Mutating a minibinder against a DUF3644 domain-containing protein

The target is a bacterial DUF3644 domain-containing protein, possibly represented here by a single domain. Its binding site combines a helical surface, bearing both nonpolar and charged side chains, with neighboring strands and loops. The binder is a three-helix protein of 63 residues.

Target sequence: MGREKSIVKQLLKKSIDSAMLAIELYNKPGTFFRTEGFITIMCIAWTSLFHAYFIKNSIKPYYAKKSAGMKRVRYEKIVEHVNGQEFKEYKWWELSTCLKEFYKDDKSNPVRKNLEFVISLRNRIVHRNVPQSEYLDLNVYGECQACLLNFNDFLVGHFGEKHNIGYLLSFSLQLAGSSKMFSMRYKRN

Starting binder: NKDKSKKQFKKLAKIIQSIESGKSTDAKALKQLRELKKSVSGSDNKPLKDLVKSIIKFVESRS

Structure prediction before any mutation:
Amino acid sequence: MGREKSIVKQLLKKSIDSAMLAIELYNKPGTFFRTEGFITIMCIAWTSLFHAYFIKNSIKPYYAKKSAGMKRVRYEKIVEHVNGQEFKEYKWWELSTCLKEFYKDDKSNPVRKNLEFVISLRNRIVHRNVPQSEYLDLNVYGECQACLLNFNDFLVGHFGEKHNIGYLLSFSLQLAGSSKMFSMRYKRN
Amino acid sequence: NKDKSKKQFKKLAKIIQSIESGKSTDAKALKQLRELKKSVSGSDNKPLKDLVKSIIKFVESRS
């Protein structure tokens, strides 16, 4: 079993575990940050999913160092000291970079557009005030559902049916509202 | 009380974004998450406390 296959399995597990956590949070009644939490955690789930895809396809999802005239690619690393111990990690592509690298000039792709919208909401959550949580829940419900359905489609399409989390998606739709409401909001991409 | 929980969630979201964007090592993020866990330990917002614990376990499992 190759080193890349082990890394792909780890990234995929991280991705699926994040998506399952997002679903659990979204389904908790009375949680005032459920939509914000879902958006934030789904960004991690999607990022790890793209990383798994790139590694599986022999693409290194790390930022390259600037080097004029160099013959081989070197990659950026983050070096941090925590409690007197040095930690060194590659600077992995963020979600927005993953979208650009995967979709290239397919800028109108509906999965891409949905994720660009989700990233914009995540940025508002982190850096600015967002509308009251109840208002956000009503206005972006369809976009969140599309994000999750697209995630499962990508997961199954690139990594196989054994990873299908569709049974959780049906449960979420029953708890979160009408499937007709979901279908109508999906068109807003 | 809700204002405090919103600030604590926003801090959690910033830590999660720093992991996703490659701006933080897992070790630094984990230190920040453990500090956040202490900050929320006295809160009556159980879903937030549970989420912080879940994210800590998630980060620990990848390192």

The binder's first helix lies along target F33, I44, R122 and V126. The following loop and second helix meet the target's strands around E80 and E89, and the third helix rests on target L21 and L25. Every structure and binding outcome below comes from computation rather than measurement. Each candidate is built from and compared with the reference, the best design so far.

1. Modeling suggests that, with K6Q, F9N and L48V, the binder loses much of its affinity. In the first helix, F9 covers target F33, E36 and G37, whereas the small, polar N9 reaches only F33. Shortening binder L48 removes its own contact with F33, and Q6 only grazes the target. Poorer burial of this patch is a likely cause, and the starting design remains the reference.

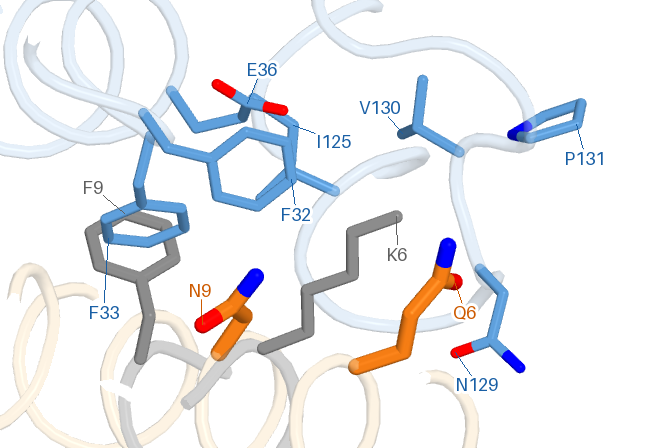
F9N and K6Q, with old side chains in gray and new ones in orange, near target F33, E36, V130 and P131 in blue. Throughout, dashed lines are the polar contacts of just the one model drawn; the text goes by what most predictions agree on, which may be fewer bonds.

2. Here Q17H, G22Q and N45I are predicted to lower binding sharply. Binder H17 stays against target R122 and V126 but hydrogen-bonds to R122 instead of N123. In the binder's loops, Q22 settles against target K91 and W92, while I45 finds no lasting partner. Binder E20 also loses its hydrogen bond to target T47. These modest shifts do not clearly explain so large a loss.

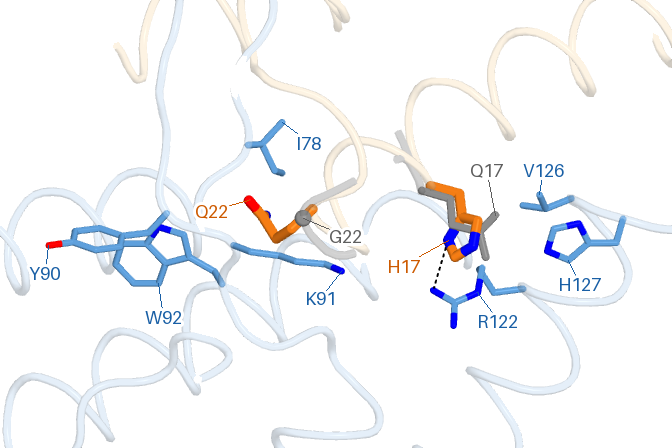
Q17H and G22Q with target K91, W92, R122 and V126.

3. The predicted effect of I19L, E20Y and L48I on binding is strongly negative. The candidate cannot be placed reliably on the target, so only the old contacts offer clues. Binder E20, late in the first helix, forms a salt bridge with target R122 and a hydrogen bond to the backbone of L95. A bulky, neutral tyrosine probably cannot replace this carboxylate, although the other mutations may contribute.

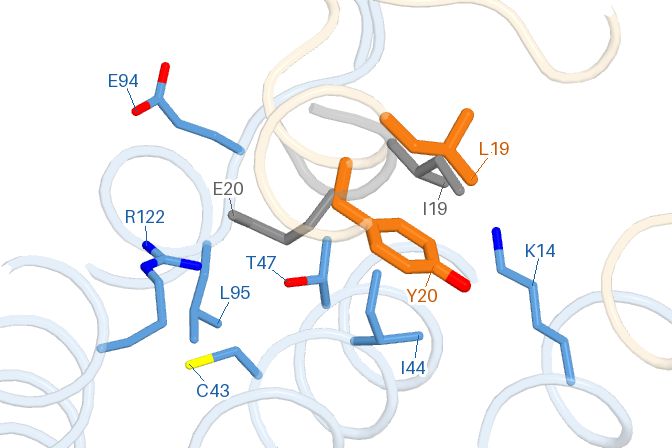
E20Y and I19L, laid onto the reference pose, near target I44, T47, L95 and R122.

4. Modeling suggests that F9W, K14R and K28E cost the binder a great deal of affinity. No dependable binding arrangement emerges. Binder K28 pairs with target E80, so reversing its charge could introduce repulsion, and tryptophan may be too large where binder F9 meets target G37. Neither possibility is tested separately.

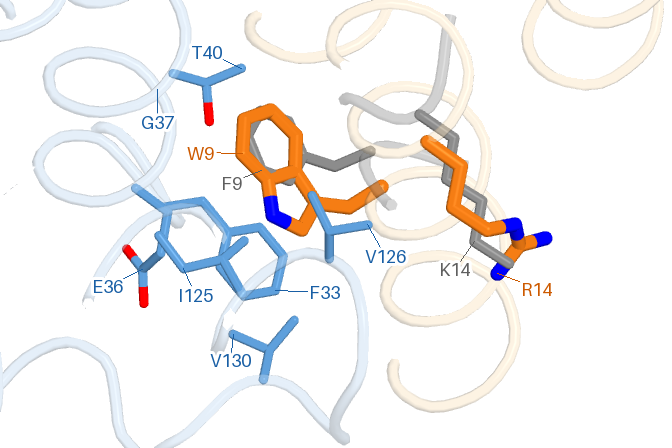
F9W and K14R with target F33, E36, G37 and V126.

5. Here S5D, E20S and L51A greatly lower predicted binding. The binder's placement again becomes uncertain. Serine lacks the reach and charge that let binder E20 pair with target R122. The other mutations may weaken the packing of binder positions 5 and 51 against target F32 and L25, respectively.

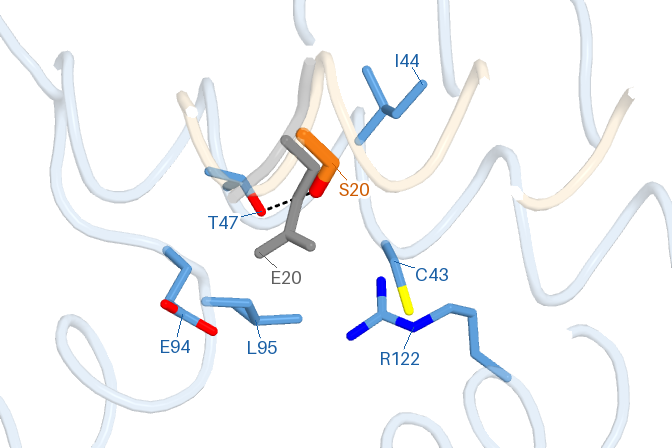
E20S with target I44, T47, L95 and R122.

6. The computed effect of K2W, S5V and G22W on binding is strongly negative. Binder W2 gains contact with target F32 and F33, V5 shifts from F32 to F33, and W22 leans on target K91. Meanwhile, binder E20 loses its packing with target I44 and its hydrogen bond to T47. The cause is unclear, but added aromatic contact evidently does not guarantee improvement.

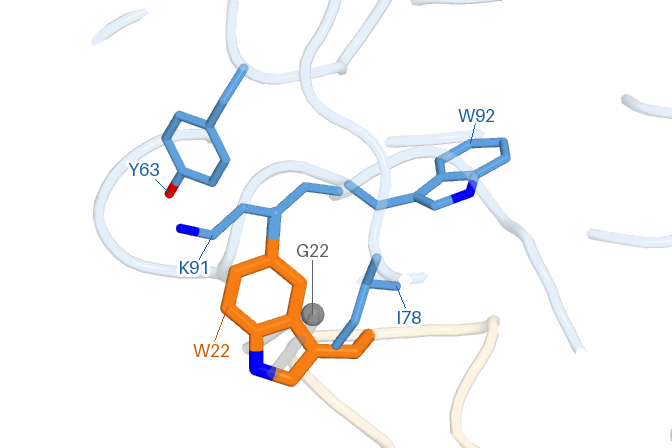
G22W with target I78, K91 and W92.

7. With K10Q, K14R and I55K, the modeled binder loses much of its affinity. Its position on the target is unresolved. In the reference, binder K10 and K14 lie against target V126, while I55 only brushes target L21. A lysine at position 55 might disturb the packing of the binder's own helices, but the contacts do not establish this.

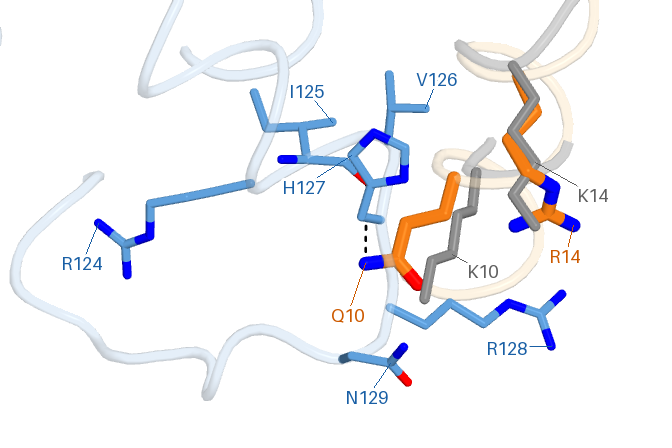
K10Q and K14R with target V126, H127 and R128.

8. Here I19F, S21V and G22D are expected to lower binding steeply. At the end of the first helix, the backbones of F19 and V21 gain hydrogen bonds to target K14 and H51, and the adjacent D22 meets target W92. However, hydrogen bonds disappear between binder Q17 and target N123, binder E20 and target L95, and the binder T25 backbone and target E80. The helix end and loop may therefore sit less favorably, and the starting design is still the reference.

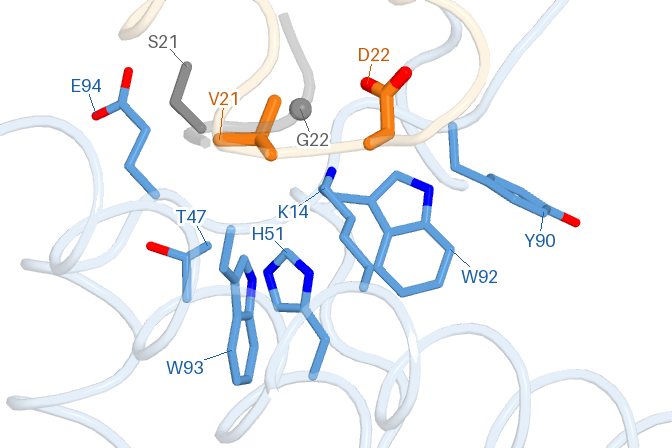
S21V and G22D, with the old binder laid onto the new pose, near target H51, W92 and E94.

9. The predicted effect of Q17F, S24A and D26N on binding is positive. Binder F17 gives up the hydrogen bond to target N123 but extends its packing from R122 and V126 to H127, a surface that plausibly suits an aromatic ring. Binder N26 keeps its backbone hydrogen bond to target E89 while removing a negative charge beside that glutamate. A24 remains marginal, and the credit cannot be divided among the mutations. Binder E20 loses its hydrogen bond to target T47, which thus appears dispensable. This candidate becomes the reference.

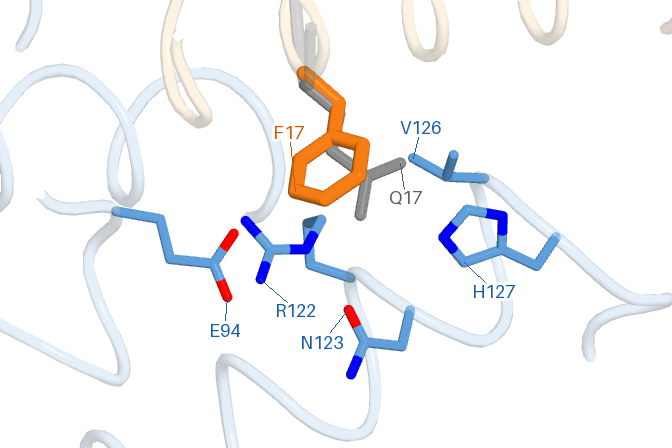
Q17F with target R122, N123, V126 and H127.

10. Modeling suggests that, with D3E, G22S and P47V, the binder gains affinity. In the loop, where glycine made only glancing contact, S22 rests against target K91 and hydrogen-bonds to the W92 backbone. In the third helix, V47 reaches target K28 and F33 as well as T31, which proline already touched. Either change could explain the gain, while E3 stays off the interface. All three mutations are carried into the new reference.

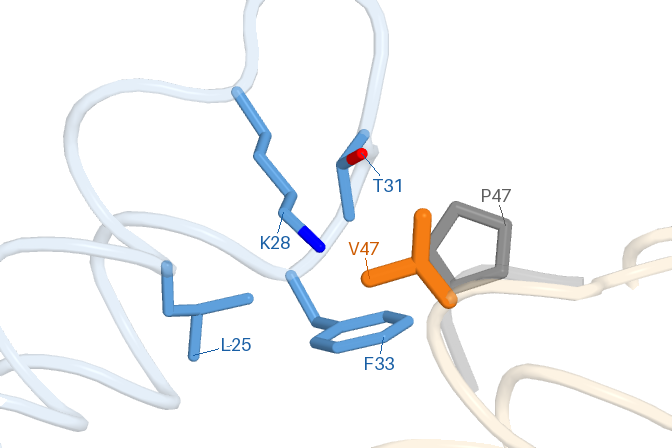
P47V with target K28, T31 and F33.

11. Here F9R, K14Y and E20D sharply lower computed binding. The binder adopts a different pose, with R9 on target F32 and Y14 hydrogen-bonded to target R128. Binder D20 keeps the negative charge but engages neither target R122 nor L95. Glutamate's extra length may be necessary, although losing the aromatic ring at position 9 could also drive the rearrangement.

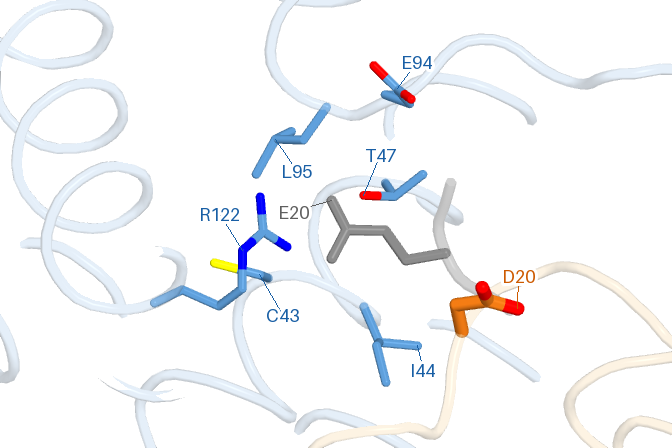
E20D with target I44, L95 and R122.

12. The modeled effect of K6L, T25K and N26W on binding is negative. Binder T25 nestles among target I78, E80, F87 and E89 and hydrogen-bonds to E80, whereas K25 merely lies against E80. Binder W26 leaves target E89 for target K14, L6 moves from target F32 to F33, and E20 loses its bond to target L95. The larger residues probably loosen the hold on the strands, and the reference stands.

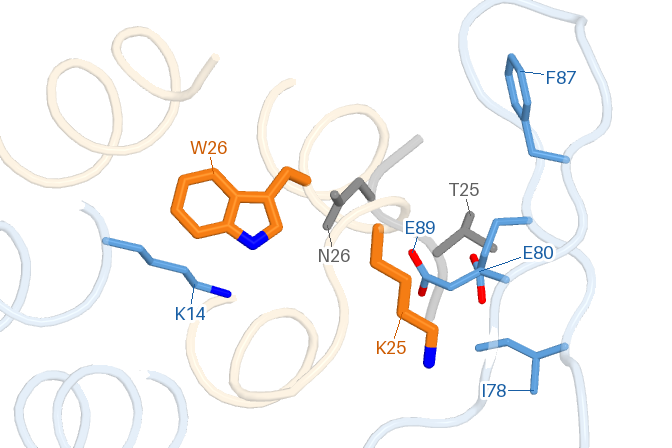
T25K and N26W with target K14, E80, F87 and E89.

13. Modeling suggests that the binder roughly retains its affinity with K6R, A24S and K28G. Binder R6 adds a salt bridge to target E134, while G28 forfeits the bridge to target E80, and position 24 remains peripheral. The changes may cancel, or neither bridge may matter much. These mutations are not carried forward.

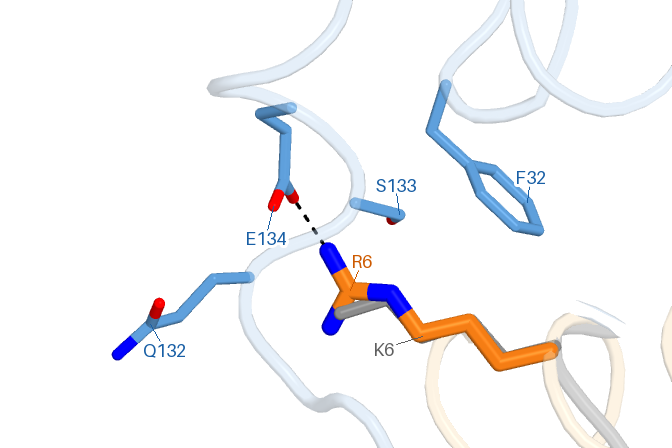
K6R with target F32 and E134.

14. Here K10R, S21K and I55R keep predicted binding about steady. Binder K21 gains a salt bridge to target E94, and R55 hydrogen-bonds to target S18. Against this, binder R10 replaces a hydrogen bond to the target R128 backbone with packing that brings like charges together, and some first-helix packing is lost elsewhere. Gains and losses may balance, and the reference is unchanged.

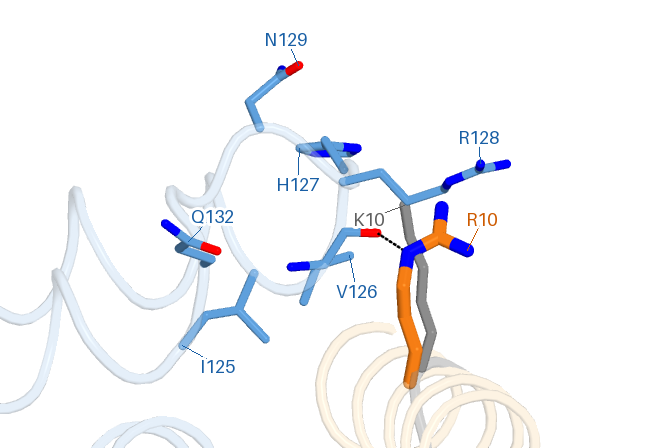
K10R with target V126, H127 and R128.

15. The expected effect of F17Y, N45Q and L51F on binding is negative. Binder Y17 gains a hydrogen bond to target E94 but leaves H127, and Q45 has no stable partner. Binder F51 adds target L25, G37 and I41 to the contacts leucine made. Binder E20 now lies near the like-charged target E94, which may carry a cost, though the contacts do not single out a cause. The candidate is set aside.

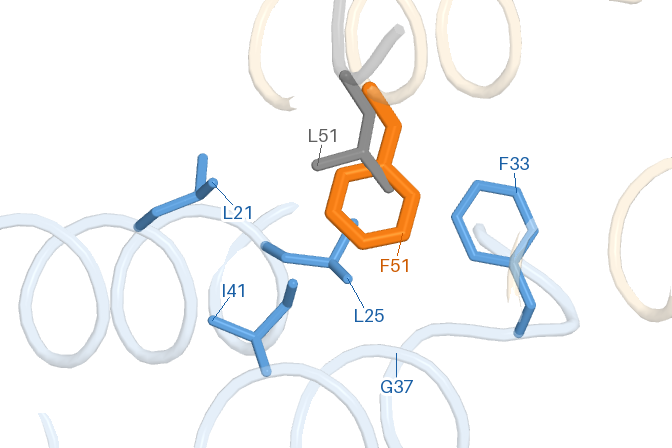
L51F with target L21, L25, F33, G37 and I41.

16. Modeling suggests a large loss of affinity with F9L, E20F and T25H. No trustworthy pose is found. The mutations alter the binder's contacts with target F33, R122 and E80 all at once. Phenylalanine cannot reproduce the polar interactions of binder E20, but its share of the loss is unknown.

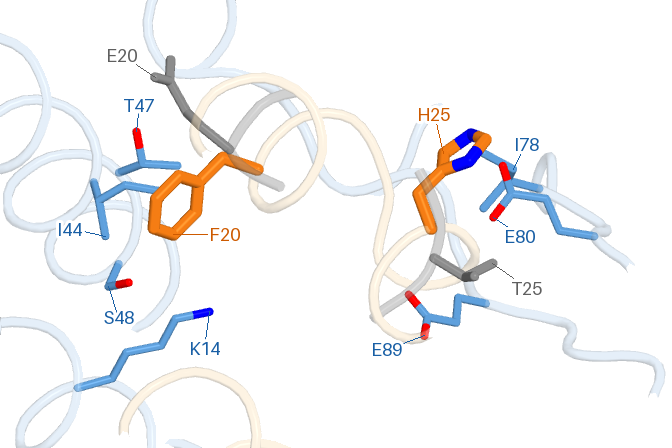
E20F and T25H, laid onto the reference pose, near target I44, T47, E80 and E89.

The best design is candidate 10, which carries D3E, Q17F, G22S, S24A, D26N and P47V. Its interface is modeled with confidence, and its predicted binding is far better than that of the start.

Final binder: NKEKSKKQFKKLAKIIFSIESSKATNAKALKQLRELKKSVSGSDNKVLKDLVKSIIKFVESRS

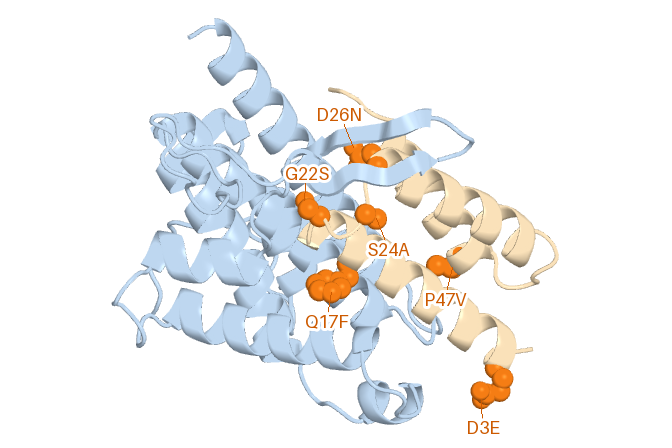
The final complex, with the target in pale blue, the binder in pale orange and the side chains that differ from the start as orange spheres.

For this target, the predictions favor a first helix that combines nonpolar packing with a well-placed acid: F9 against target F33, E36 and G37, I16 against target T40 and I44, F17 against target R122, V126 and H127, and E20 reaching target R122 and the L95 backbone. Beyond that helix they favor compact polar residues, with S22 at the target W92 backbone, T25 at target E80 and an uncharged N26 beside target E89. On the third helix, aliphatic V47, L48 and L51 gather around target F33.

The predictions disfavor replacing binder F9 or E20 and putting larger side chains at positions 22 and 25, whereas positions 6, 10 and 28 can tolerate some changes. Because every candidate combines mutations, these preferences are inferences. Together they suggest avoiding extra bulk or new contacts that come at the expense of the interactions made by binder F9, E20 and T25.